# A minibinder at the hydrophobic face of an S26 peptidase domain

The target was a bacterial protein containing a peptidase S26 domain. Its binding site combined largely hydrophobic β-strands with neighboring loops bearing phenylalanine, serine and lysine side chains.

Target sequence, possibly one domain of the protein: MFKVFEVSGYSLYPLLKEAERIFCIKVFSFSSLKPLDIVVFYKEPQGLMIKQIKSIDQEQYFVVGTNADSIDSRDFGTISKNEIKYKLLFKF

Starting sequence of the 94-residue minibinder: QTPIEKLLQVYFEVSEDDVRFNERTGLLFLREKDGTEHFFDLKRESDKDRLIALFTRQLASTIRRRRGGGSKYFNEATVMNVIQDFENLVYAVN

Each effect described here rests on a computed assessment of a predicted structure; nothing was measured.

Binder helix 1 initially lay against target F2, F28 and F30, and helix 2 against F2, F23, L89 and F90. The following binder loop formed backbone hydrogen bonds with target L89 and K91, while helix 3 ran from target K87 toward S32 and F30. Each variant was made from, and compared with, the best design so far, called the baseline. All swaps were in the binder.

## Helices 1 and 3

The swap T78F replaced a helix 3 threonine that rested against target K87 and L89. Predicted affinity fell sharply. The binder could no longer be placed reliably, perhaps because a phenyl ring needed more room than the target strand allowed.

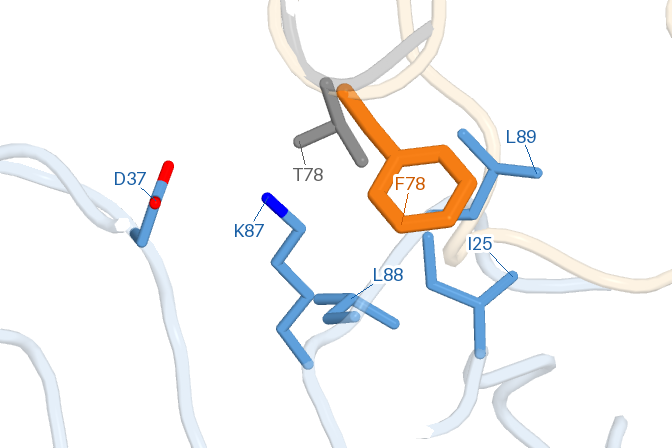
T78F overlaid on the baseline pose, with the old side chain gray, the new one orange and target I25, D37, K87, L88 and L89 blue. Dashes in these pictures mark polar contacts in a single prediction; the text counts only contacts that most of the models share.

Y11F/N81D removed the hydroxyl from a helix 1 tyrosine touching target F2 and put a charge on helix 3 where asparagine grazed target K34 and K87. The pair was predicted to be deleterious. No dependable pose emerged to show which swap was responsible.

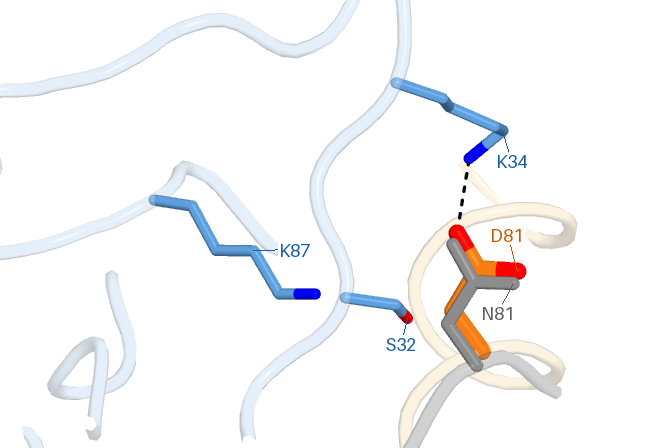
N81D with target S32, K34 and K87.

V79Y enlarged a helix 3 valine that only brushed target L89. This variant was a far poorer predicted binder. Its placement was uncertain, but the result suggested that even a lightly contacting position can lack space for a ring.

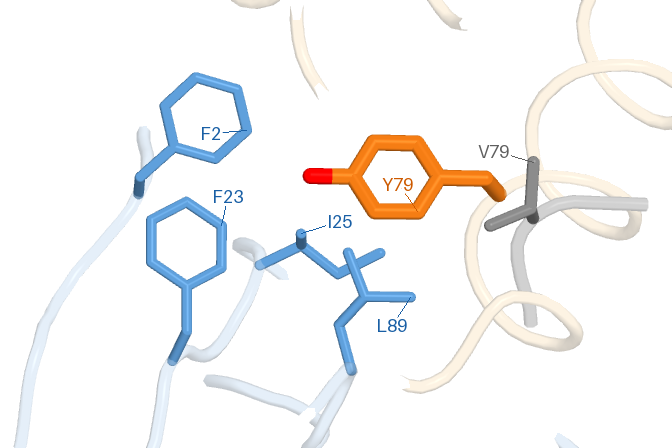
V79Y on the baseline pose, with target F2, F23, I25 and L89.

Y11V exchanged the tyrosine against target F2 for a small, branched side chain. Predicted affinity rose greatly, and the variant became the baseline. Valine itself scarcely reached F2, but binder V10 now met target I25, binder L59 met F2 and binder I63 met F90, while binder T78 lost contact with target L89. Removing bulk probably let helices 1 and 2 settle more closely onto the hydrophobic surface.

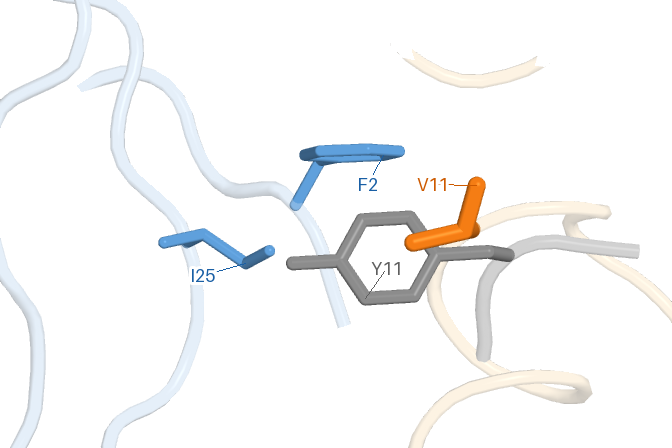
Y11V with target F2 and I25.

With V11 carried forward, V10I/N81V altered a valine nestled among target M1, I25 and F28 and an asparagine now touching target K34. Predicted affinity decreased steeply, and the pose became unreliable. Crowding at position 10 or lost polarity at 81 could have been the cause.

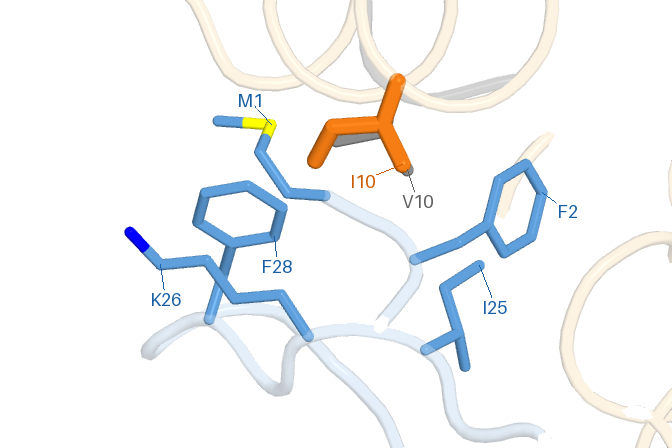
V10I on the baseline pose, with target M1, F2, I25, K26 and F28.

## Helices 2 and 3

R67L substituted leucine for a helix 2 arginine lying against target F90. The swap was predicted to diminish binding. Leucine still touched F90, but binder Y73 lost its contact with target I38. Arginine's reach or charge may have helped position the adjoining loop in a way that hydrophobic contact alone could not.

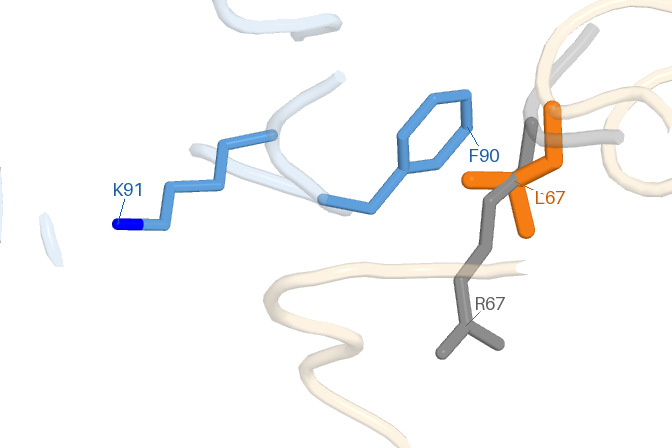
R67L with target F90 and K91.

L89W changed the binder's own L89, a helix 3 residue beside target F30. A large fall in predicted affinity followed. No trustworthy arrangement was found; the indole may have been too broad for a spot where helix 1 also converged on F30.

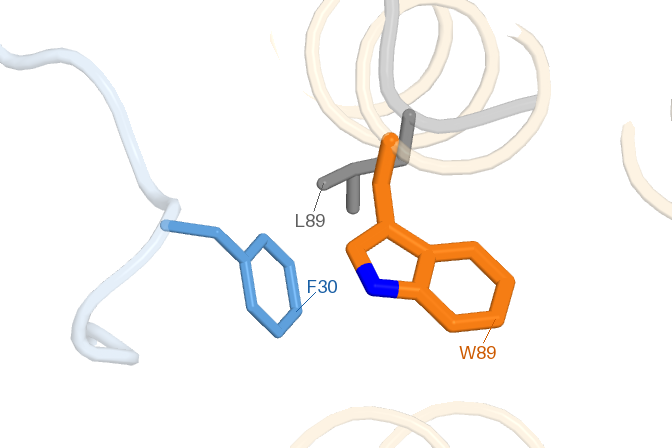
Binder L89W with target F30.

N81S shortened the asparagine that leaned on target K34. It was predicted to be neutral, and the baseline stood. Serine formed a hydrogen bond with target K87, apparently trading one peripheral interaction for another of similar worth.

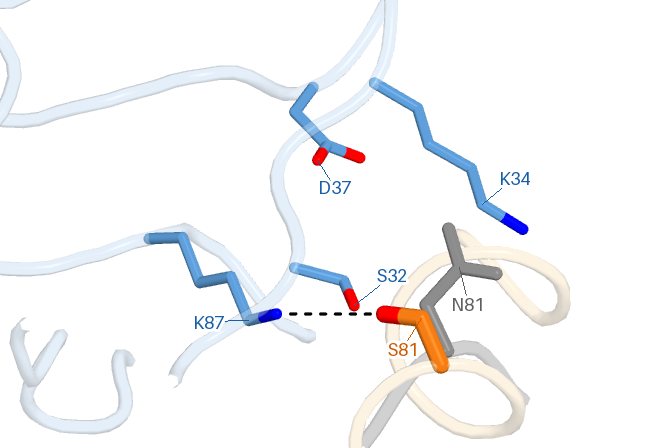
N81S with target S32, K34, D37 and K87.

I63D placed aspartate where a helix 2 isoleucine pressed on target F90. Predicted affinity dropped markedly, leaving the complex poorly defined. A carboxylate is costly to strip of water, and the phenyl ring probably offered little compensation.

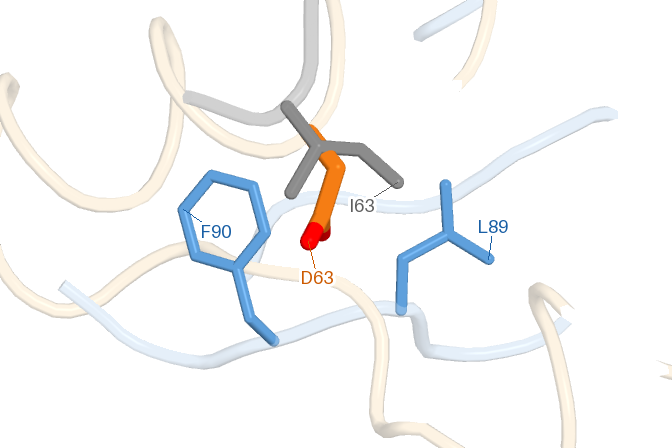
I63D on the baseline pose, with target L89 and F90.

## The strand-pairing loop and the surrounding helices

L7F/K72E changed a helix 1 leucine touching target F28 and F30 and a loop lysine alongside target K91. Predicted affinity was essentially unchanged, and neither swap was kept. Binder F7 retained only F30, which binder L89 no longer touched. Binder E72 formed a salt bridge with target K91 but approached the like charge of target E20, so gains and losses may have cancelled.

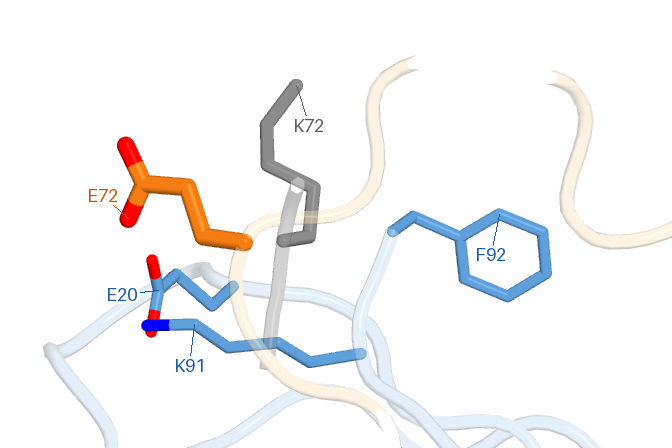
K72E with target E20, K91 and F92.

T78W/D85S altered two polar residues of helix 3. The threonine had hydrogen-bonded to target D37 and touched K87; the aspartate had contacted target S31 and hydrogen-bonded to both the backbone and side chain of S32. Together the swaps were predicted to be strongly deleterious. Without a reliable pose, added bulk and forfeited hydrogen bonds both remained plausible causes.

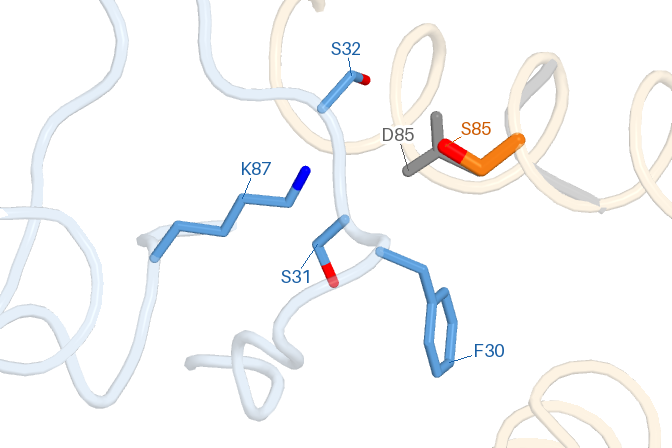
D85S on the baseline pose, with target F30, S31, S32 and K87.

V11W/T78Y put aromatic rings in place of the valine skimming target F2 and the threonine beside target D37 and K87. The result was a much poorer predicted binder, with no settled orientation. Crowding at either position would agree with the earlier single swaps Y11V and T78F.

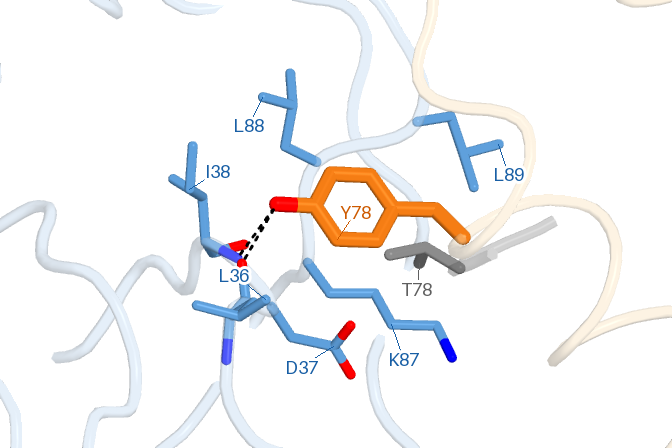
T78Y with target L36, D37, I38, K87, L88 and L89.

V10L/Y73D lengthened the side chain among target M1, I25 and F28 and replaced a loop tyrosine spread across target L15, I38, L88 and K91. Predicted affinity fell far below the baseline, and the binding mode became uncertain. Aspartate could in principle have kept the tyrosine's backbone hydrogen bond to K91, but not its broad nonpolar contact. That loss was a likely factor, although V10L may have contributed.

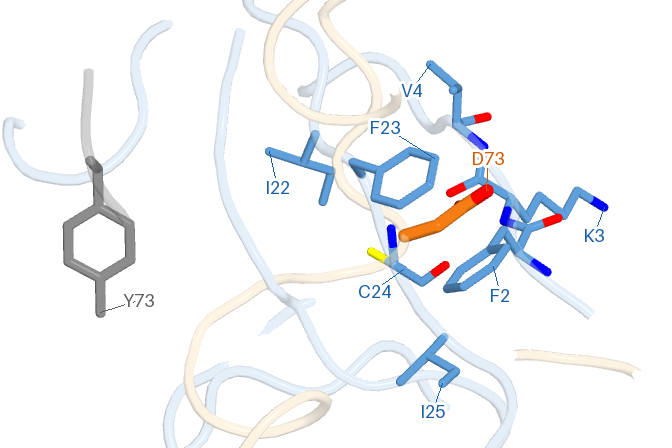
Y73D on the baseline pose, with target F2, K3, V4, I22, F23, C24 and I25.

R67D/K72V replaced the arginine on target F90 and the lysine next to target K91. The combination was predicted to diminish binding severely and gave no credible pose. Since R67L had also been unfavorable, losing the arginine probably accounted for part of the effect.

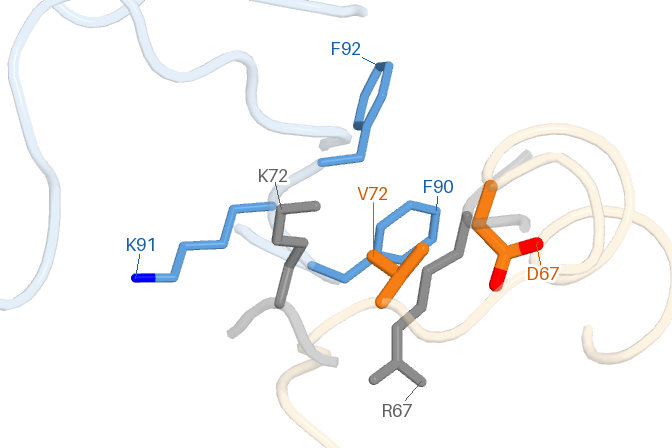
R67D and K72V with target F90, K91 and F92.

## The target's phenylalanines and the polar patch around its K87

K6L/T78A changed a helix 1 lysine lying across target F28 and F30, along with the threonine that hydrogen-bonded to target D37 and touched K87. Predicted affinity increased, and both swaps joined V11 in the new baseline. Binder L6 kept the phenylalanine contacts, while A78 gave up the bond to D37 and hydrogen-bonded to K87 through its own backbone. Leucine may have suited the aromatic patch better, and alanine may have let helix 3 draw closer, but neither was tested alone.

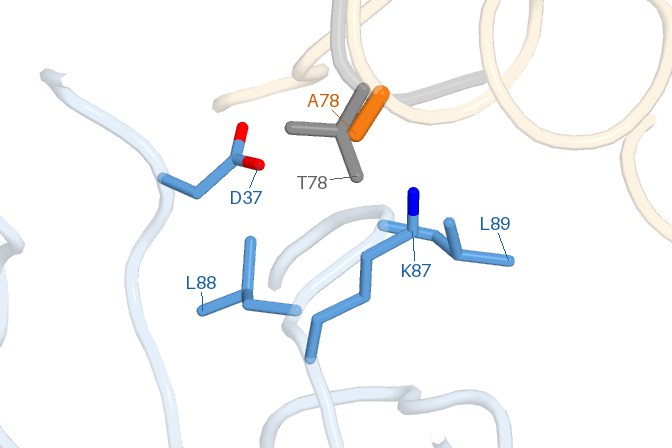
T78A with target D37, K87, L88 and L89.

E13K/N81I reversed the charge of a loop glutamate touching target F2 and replaced the asparagine loosely adjoining target S32, K34 and K87. Predicted affinity decreased greatly, and the binder's position was unresolved. As with N81V, a nonpolar, β-branched residue may have suited this polar spot on a helix poorly, though a second swap clouded both cases.

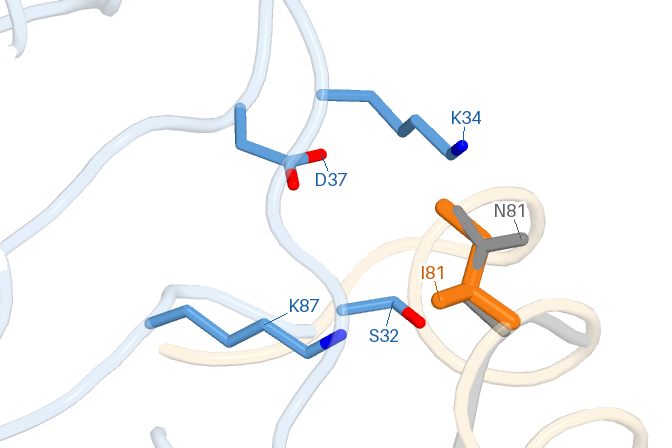
N81I on the baseline pose, with target S32, K34, D37 and K87.

E13D kept the charge beside target F2 but shortened the side chain. Predicted affinity held about level, so the glutamate stayed. Aspartate made no persistent target contact, and binder K72 lost touch with target F92, suggesting that neither contact mattered much.

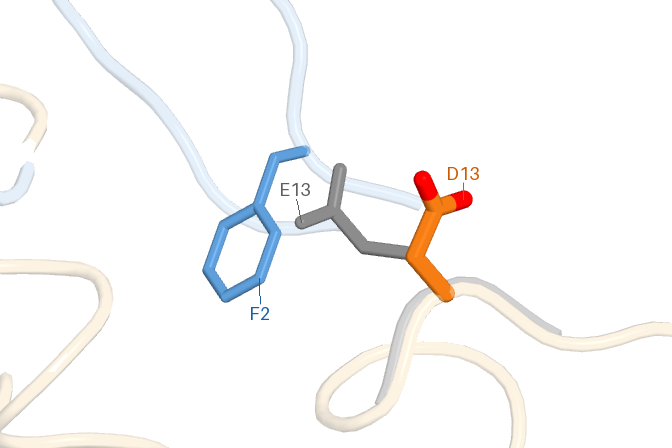
E13D with target F2.

N81S was tried again on this baseline, where the asparagine only grazed target S32, K34 and K87. The swap was predicted to be neutral and was not retained. Serine made the same faint contacts, while binder N75 gained a hydrogen bond to target D37 and binder K72 left target F92. Either small, uncharged polar residue seemed adequate.

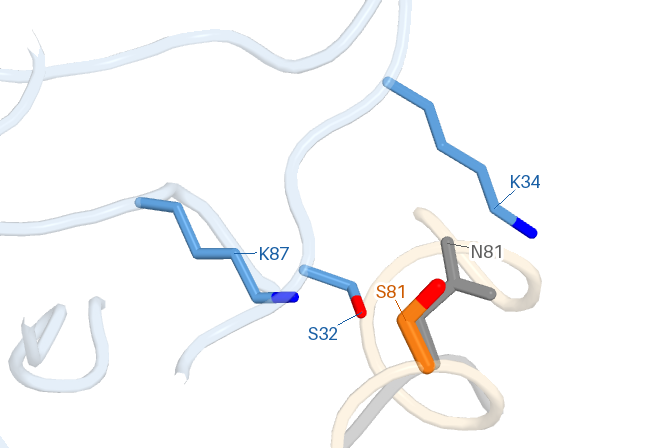
N81S with target S32, K34 and K87.

V82T exchanged a methyl for a hydroxyl on a helix 3 valine resting against target I25. The variant was about as good a predicted binder as the baseline, which remained in place. Threonine hydrogen-bonded to target K87 instead, and binder N75 bonded to target D37. These polar gains may have merely offset the lost hydrophobic contact.

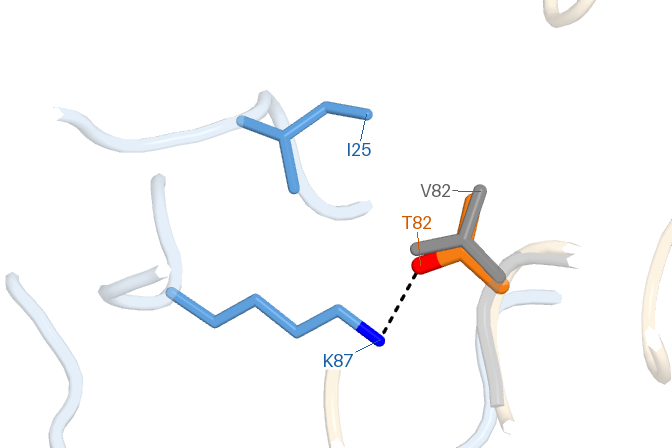
V82T with target I25 and K87.

## The interface as a whole

The best design was K6L/Y11V/T78A, a far better predicted binder than the start, with a confidently modelled interface.

Final sequence: QTPIELLLQVVFEVSEDDVRFNERTGLLFLREKDGTEHFFDLKRESDKDRLIALFTRQLASTIRRRRGGGSKYFNEAAVMNVIQDFENLVYAVN

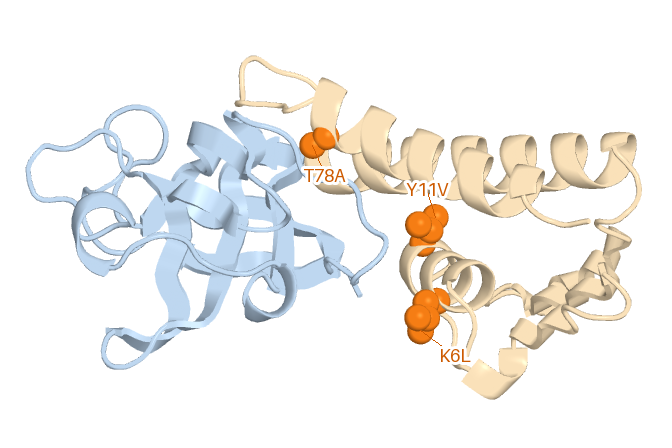
The final complex, with the target pale blue, the binder pale orange and the side chains that differ from the start as orange spheres.

The predictions favored nonpolar cover for the target's exposed hydrophobic residues. Binder P3, L6, L7 and L89 surrounded target F30, binder V10 and V82 met target I25, and binder L59 and T62 met target F2. At target F90, the preference was for a hydrophobic residue at binder position 63 and arginine at 67. The best design also preserved the aromatic binder Y73, backbone pairing through Y73 and N75, and the hydrogen bonds from binder D85 to target S32, though none was tested in isolation.

Compact side chains were favored at binder positions 11, 78 and 79, and a small, uncharged polar one sufficed at 81. The predictions argued against aromatic bulk at 11, 78, 79 and 89 and against a negative charge at 63. Variants with a new salt bridge or hydrogen bond at 72, 81 or 82 brought no clear predicted gain, suggesting that close fit on the hydrophobic face mattered more than extra polar contacts.